# Minibinder interface with a Vibrio GCN5-related N-acetyltransferase

The target is a GCN5-related N-acetyltransferase from Vibrio.

Target sequence: MAITNIDDAMWPGILAVQHEMYTEVAPEKLAVLQSKWRHSPQSCFVFRTGDKVDAYVIAHTWNRAQPPKLHKELPSDCAGETLFLHDLAVSNRVAGRGIGSRLVKRIVDVGVALNCAEIRLVSVQESAAFWERHGFTPLADVEVSECYGEGACVMRRTLHSF

Starting binder: MKEGIEYLRSVIEAIDSYPSAEELKEELRKVIAKLEEEGLKDQNGKALAELLQISIRKVKDPKLFVKYARYYGEYALEYLEKNQ

The predicted pose of the binder on its target:
Amino acid sequence: MAITNIDDAMWPGILAVQHEMYTEVAPEKLAVLQSKWRHSPQSCFVFRTGDKVDAYVIAHTWNRAQPPKLHKELPSDCAGETLFLHDLAVSNRVAGRGIGSRLVKRIVDVGVALNCAEIRLVSVQESAAFWERHGFTPLADVEVSECYGEGACVMRRTLHSF
Amino acid sequence: MKEGIEYLRSVIEAIDSYPSAEELKEELRKVIAKLEEEGLKDQNGKALAELLQISIRKVKDPKLFVKYARYYGEYALEYLEKNQ
Repeated sequence: MAITNIDDAMWPGILAVQHEMYTEVAPEKLAVLQSKWRHSPQSCFVFRTGDKVDAYVIAHTWNRAQPPKLHKELPSDCAGETLFLHDLAVSNRVAGRGIGSRLVKRIVDVGVALNCAEIRLVSVQESAAFWERHGFTPLADVEVSECYGEGACVMRRTLHSF
Repeated sequence: MKEGIEYLRSVIEAIDSYPSAEELKEELRKVIAKLEEEGLKDQNGKALAELLQISIRKVKDPKLFVKYARYYGEYALEYLEKNQ
């Protein structure tokens, strides 16, 4: 039982993975991350070994062309046809085992189940190849807030609708 | 007895009084050692100690380190006090 949705007890482990992977920028406050999870709990997952959290993904529905502002709680009226993949992190303890790809596949399945038209994310250039392997392509015409850092761009994967 | 929790509290309450980030790191190392000696009970307590250890090891900027230490230290203190 490796991939599950997030519950309240998992947040210290999620923060530990986040801090392991993102030490050079100020972390988003727990309340901000939890606002995204509480908005869309069905699109947030962890990978665990026993009770230890080794990876996580946080995604939420969204209705705006611009990515959410970092460090801000989600607006109350933000649900829509986009599934915005906010963050995906995999601990070095389990690197190279395809766990990130498994989490992305879960997000895709959720997007389909929620009838989302697309998944969007903000990627740095170092991660672009990973996202391209998962069917994401850059959206050059979407402005990205300075809070995401230099060189960040929006990437999109269209979901099939019938 | 939760001597490590009281030590953590005293370090966090005095966090702005340390002359340097390196002195704060040294005090936090002692706090973590005491908590581990007393026995962290569950994965969440262990994860909170790990958050502090990661900050000490990897965060080089002194001002950013103090922000992480305050934030994760306050979170750890709140969790440990409630789950005794």

Every structure and binding outcome described here is a computational prediction, not a measurement.

## Helices 3 and 4

With Y68V+Y75S, predicted binding falls far below that of the starting binder, which remains the current lead. On the binder's helix 4, Y68 lies against target H19 and P27 and hydrogen-bonds to the backbone of Y22 and V25, while Y75 covers target P12, L15 and L30. The variant has no reliable placement, probably because two short side chains cannot fill the space of two rings.

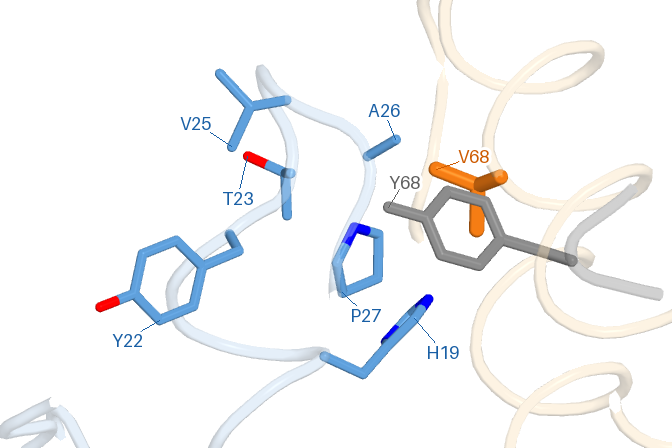
Y68V near target H19, Y22, V25 and P27, with the old side chain gray, the new one orange and target residues blue. In every panel, a dashed line is a polar contact in that particular model; the text goes by what most predictions agree on, which may be fewer bonds.

In the I54K+V59I design, the binder's modelled hold is much weaker, and its position is uncertain. Binder I54, on helix 3, rests against target H19 and E20, while loop residue V59 only grazes H19 and T23. Lysine could in principle pair with that glutamate, but may replace isoleucine's compact nonpolar surface poorly.

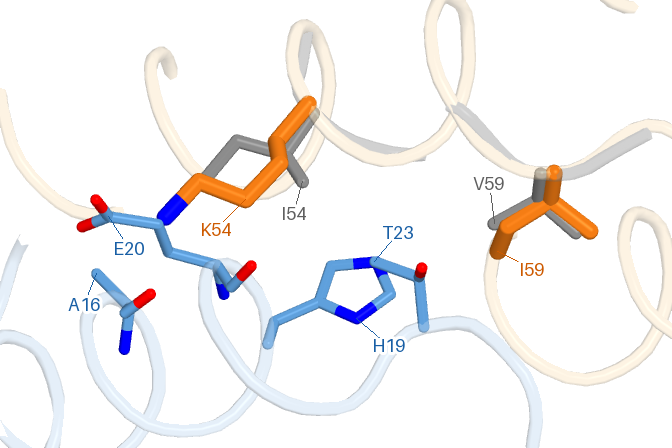
I54K+V59I near target H19, E20 and T23.

Against the current lead, Q43E+Y68M wins on predicted affinity and is carried forward. On helix 3, E43 keeps the glutamine's contact with target D51 and adds K52, whose positive charge may suit it. M68 gives up the tyrosine's backbone hydrogen bonds but still meets target H19 and P27, and adds T23. Binder Y71 and Y72 also reach P27, and L64 reaches target V25. A flexible methionine may let helix 4 settle closer, though neither substitution is tested alone.

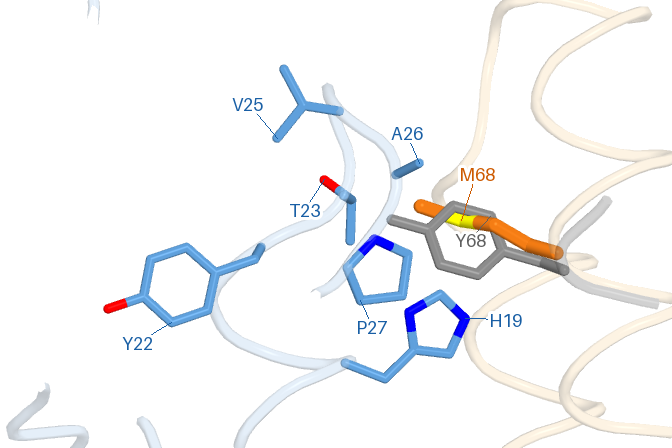
Y68M near target H19, T23 and P27.

## Helix 3 and neighbouring positions

After N44Y+E50W, predicted affinity is much lower, and no dependable complex emerges. In the current lead, binder N44 hydrogen-bonds to the backbone of target A9 and touches P12. Binder E50 forms salt bridges with target K52 and R93, though it also sits near the like-charged E20. Bulky aromatics probably cannot reproduce these polar pairings.

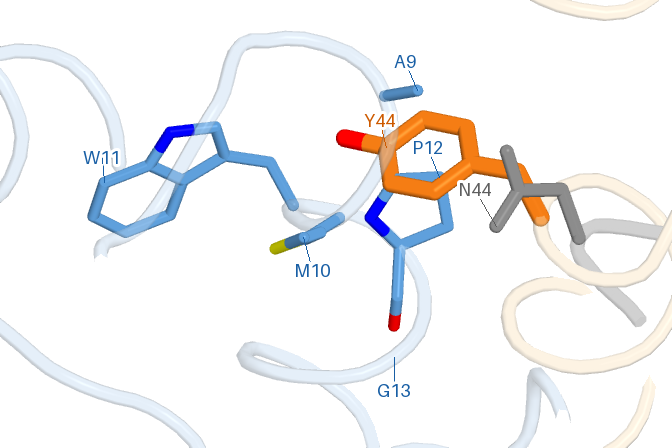
N44Y near target A9 and P12.

E43Q+A47M on the binder sends predicted binding far below the current lead, with no clear docking arrangement. Binder E43 touches target D51 and K52, and A47 sits against target P12. The starting binder docks with glutamine at 43, so suspicion falls mainly on methionine crowding the proline.

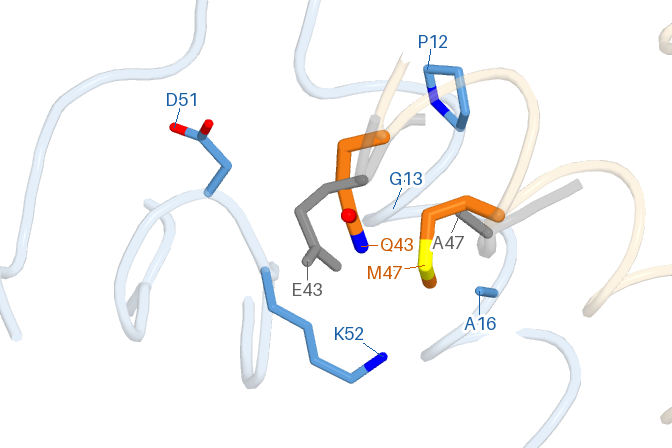
E43Q+A47M near target P12, D51 and K52.

With L48K+Y71I, computed binding drops sharply and the pose becomes unreliable. Binder L48 only brushes target P12 at this stage, whereas Y71 lies against target P27 and K29 and hydrogen-bonds to the L30 backbone. Isoleucine cannot make that bond, and lysine brings charge to a nonpolar patch, so either could contribute.

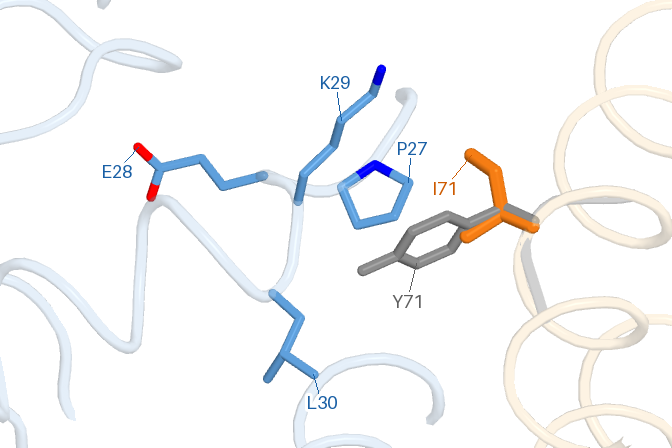
Y71I near target P27, K29 and L30.

In the L51A+K58R design, the predicted hold is much stronger, and this becomes the current lead. Both positions are on helix 3. Binder A51 loses the leucine's contact with target L15 but keeps A16 and H19. R58 retains the lysine's contact with target T23 and restores a hydrogen bond to the E20 backbone that disappeared with Q43E+Y68M.

Binder L52 and S55 now lie against target H19 as I54 and M68 leave it, and L48 replaces A47 against target P12. The smaller alanine plausibly lets the helix reseat while arginine secures its end, but their separate contributions are unknown.

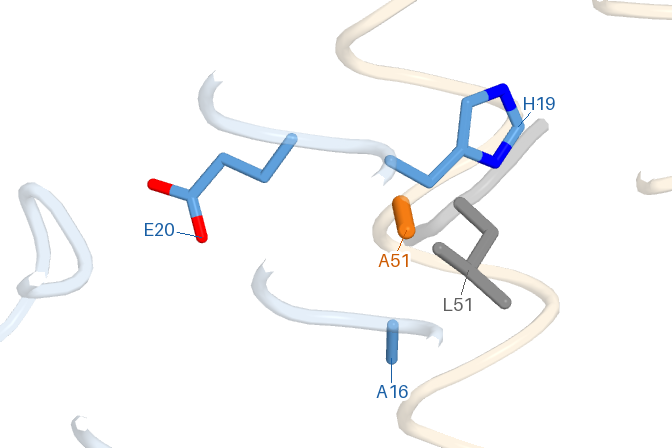
L51A near target A16, H19 and E20.

Against the current lead, E43R+V59A loses heavily on predicted affinity and finds no convincing placement. Binder E43 touches target D51, and V59 now rests on target T23. Arginine might pair with the aspartate, but it could also be repelled by neighbouring target K52, while alanine offers T23 less surface.

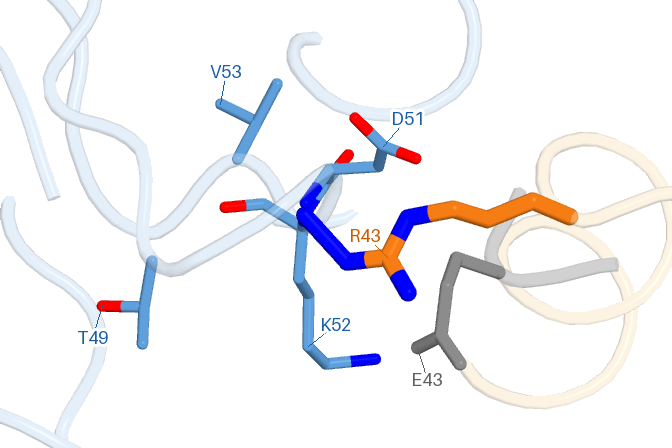
E43R near target D51 and K52.

After L48F+L52I, modelled affinity is far lower, with the binding mode unresolved. Binder L48 fits against target P12 and A16, and L52 against H19. Both replacements are hydrophobic, which suggests that shape matters here: phenylalanine is bulkier, and isoleucine branches closer to the backbone.

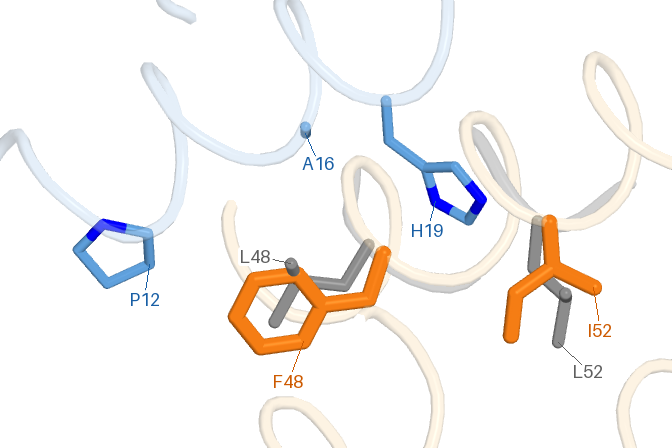
L48F+L52I near target P12, A16 and H19.

## The helix 4 face and its surroundings

R58M+Y75N on the binder puts predicted binding far below the current lead, without a trustworthy pose. Methionine cannot make the hydrogen bond from binder R58 to the target E20 backbone. Asparagine is small and polar, a likely mismatch for the target P12, L15 and L30 patch under binder Y75.

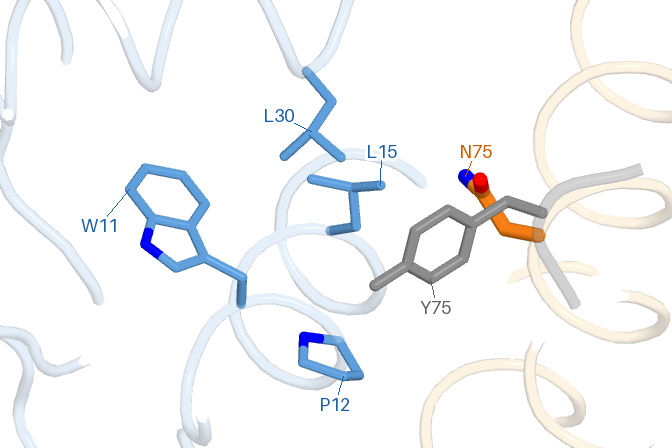
Y75N near target P12, L15 and L30.

With R58H+Y75R, predicted binding again falls steeply and docking is uncertain. Histidine may be too short to reach the target E20 backbone from binder position 58. Arginine has ample length at 75, but sets a charge against the nonpolar patch.

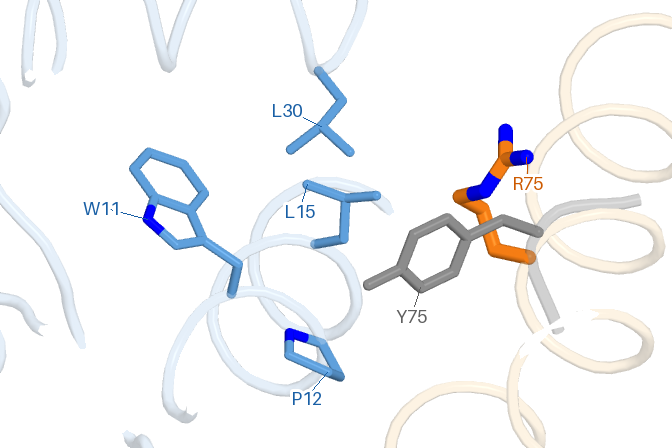
Y75R near target P12, L15 and L30.

In the Y72L+Y75L design, the computed hold is much weaker, and the binder has no well-defined seat. Binder Y72 hydrogen-bonds to target Q18 and lies against H19. Leucine cannot form that bond, and at 75 it may lack the breadth to span target P12, L15 and L30. Hydrophobicity alone does not seem enough for this pair.

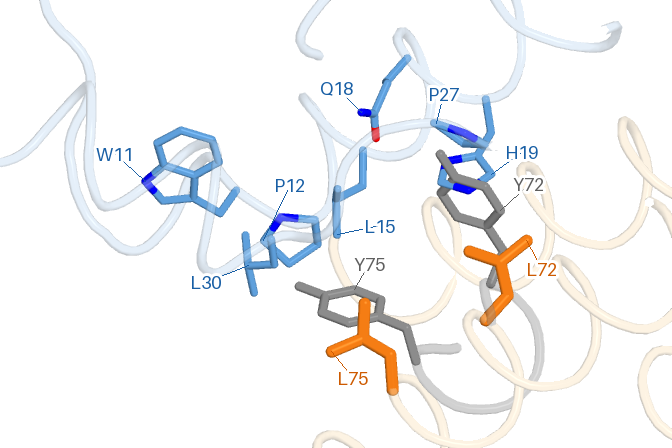
Y72L+Y75L near target P12, L15, Q18, H19 and L30.

Against the current lead, M68Q+Y72R loses on predicted affinity, though less severely, and still docks. Binder Q68 exchanges the methionine's contact with target Y22 for T23, P27 and a hydrogen bond to the V25 backbone. R72 keeps contact with target H19 but trades the Q18 bond for bonds to the H19 and Y22 backbone.

Meanwhile, helix 3 loses its contacts from E43 to target D51 and from L48 to target P12, along with the salt bridge from E50 to target K52. The new hydrogen bonds apparently fail to offset these losses.

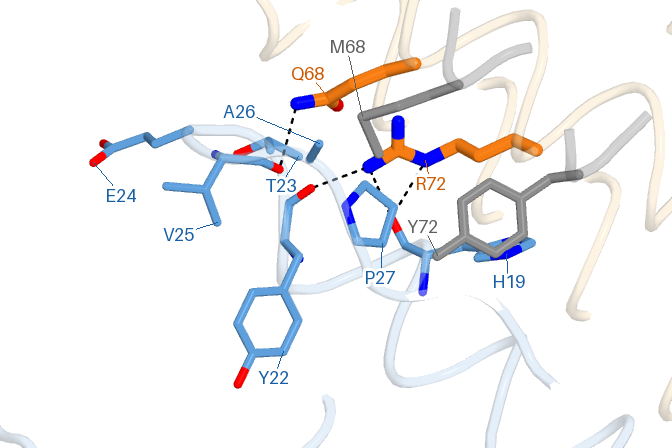
M68Q+Y72R near target H19, Y22, T23, V25 and P27.

After E43P+Y75H, predicted affinity is much lower, leaving no credible complex. Proline at binder position 43, beside target D51, may distort helix 3. Histidine keeps a ring at 75, but a smaller, more polar one that probably covers the target's nonpolar patch less well.

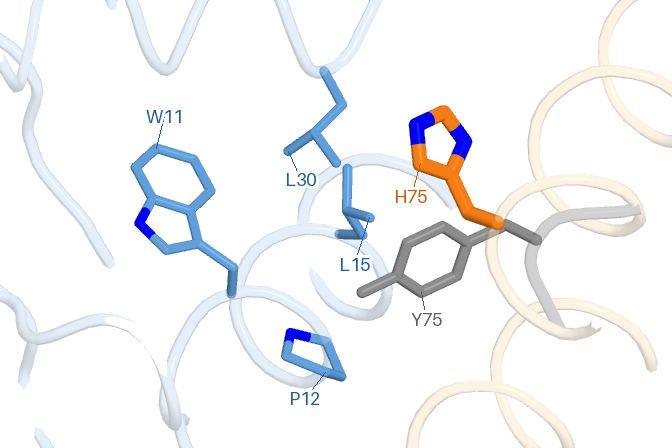
Y75H near target P12, L15 and L30.

L64M+Y75Q on the binder brings a large predicted drop in binding and an ill-defined pose. Binder L64, on helix 4, lies along target loop residues E24, V25 and A26, where methionine may fit differently. Glutamine at 75 is another polar stand-in for the ring, and this makes it the likelier cause.

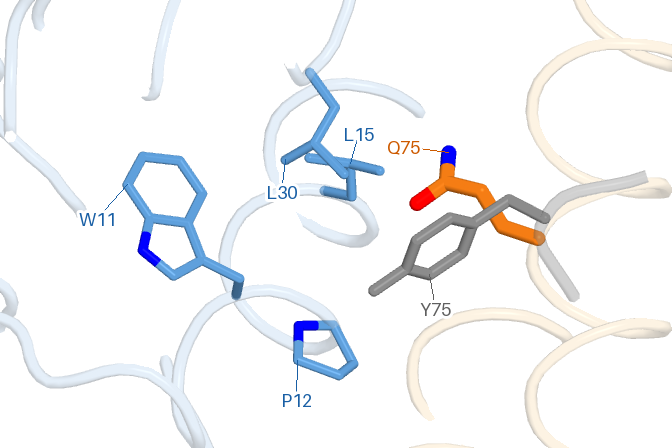
Y75Q near target P12, L15 and L30.

## Outlying positions and interface edges

With Y7F+K63E, predicted binding stays about the same, and the current lead is kept. Neither binder position, 7 on helix 1 or 63 on helix 4, contacts the target consistently before or after. That probably explains why even a charge reversal makes little difference.

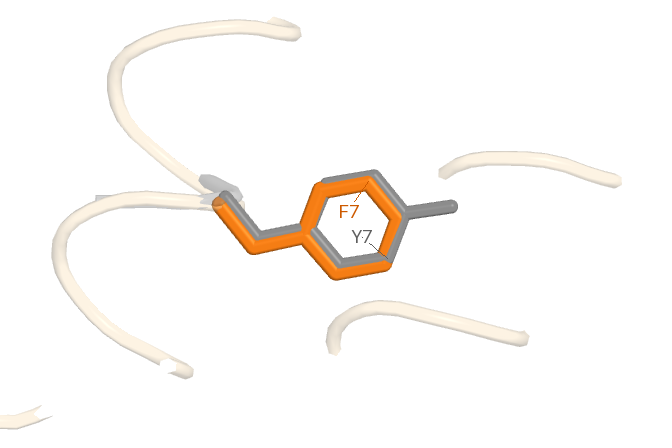
Y7F, with no target residue close enough to draw.

In the E50Y+V59I design, the modelled hold is far weaker and the placement is doubtful. Tyrosine removes the charge behind the salt bridge from binder E50 to target K52, and isoleucine adds bulk against target T23. Both E50 replacements lose that charge, but V59I also appears in an earlier poorly scoring pair, so the cause remains open.

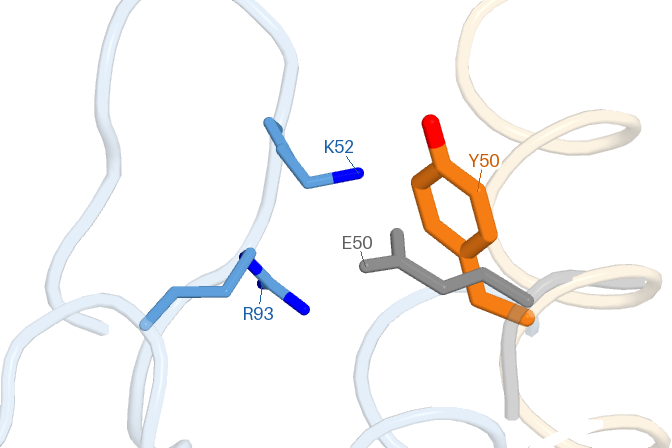
E50Y near target K52 and R93.

Against the current lead, Y71Q+Y79H loses heavily on predicted affinity, although it still docks. On helix 4, Q71 keeps contact with target K29 but loses the hydrogen bond to the L30 backbone. H79 only skims target P12, which the tyrosine rested against. Binder A51, L52 and S55 all lose contact with target H19, suggesting that these helix 4 tyrosines help position helix 3 too.

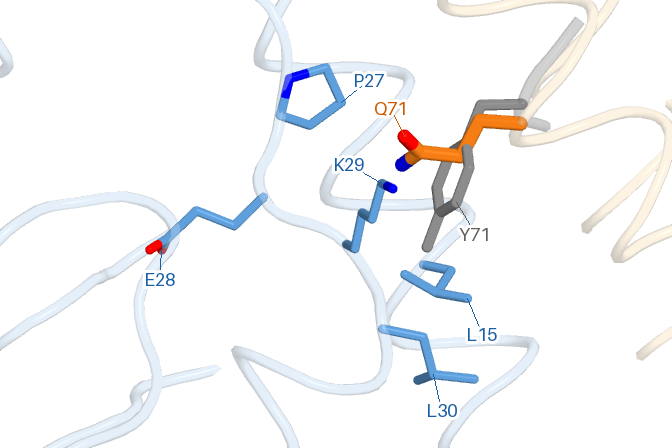
Y71Q near target P27, K29 and L30.

## The resulting interface

The best design carries Q43E+L51A+K58R+Y68M. It is predicted to bind far better than the starting binder, and its interface is modelled with confidence.

Final binder: MKEGIEYLRSVIEAIDSYPSAEELKEELRKVIAKLEEEGLKDENGKALAEALQISIRRVKDPKLFVKMARYYGEYALEYLEKNQ

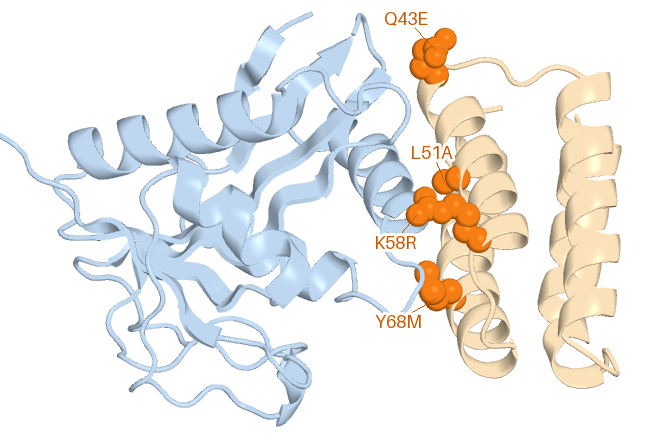
The whole final complex, with the target pale blue, the binder pale orange and side chains that differ from the start as orange spheres.

## What the target favors

On binder helix 3, the predictions favor a close fit along target P12, A16 and H19: small residues at 47 and 51, leucines at 48 and 52, and S55 hydrogen-bonding to H19. Polar partners flank this stretch, with E43 by target D51, N44 at the A9 backbone, E50 paired with K52 and R58 at the E20 backbone. Binder I54 and V59 add nonpolar contact at target E20 and T23.

On helix 4, they favor L64 and M68 along the target loop from Y22 to A26, followed by tyrosines. Binder Y71 and Y72 hydrogen-bond to the target L30 backbone and Q18, Y75 covers target P12, L15 and L30, and Y79 adds contact with P12. Every design that replaces Y75 fares far worse.

The predictions argue against extra bulk on the helix 3 face, loss of the E50 or R58 charge, and smaller or charged replacements for the helix 4 tyrosines. Because all substitutions come in pairs, these preferences at individual positions remain inferences.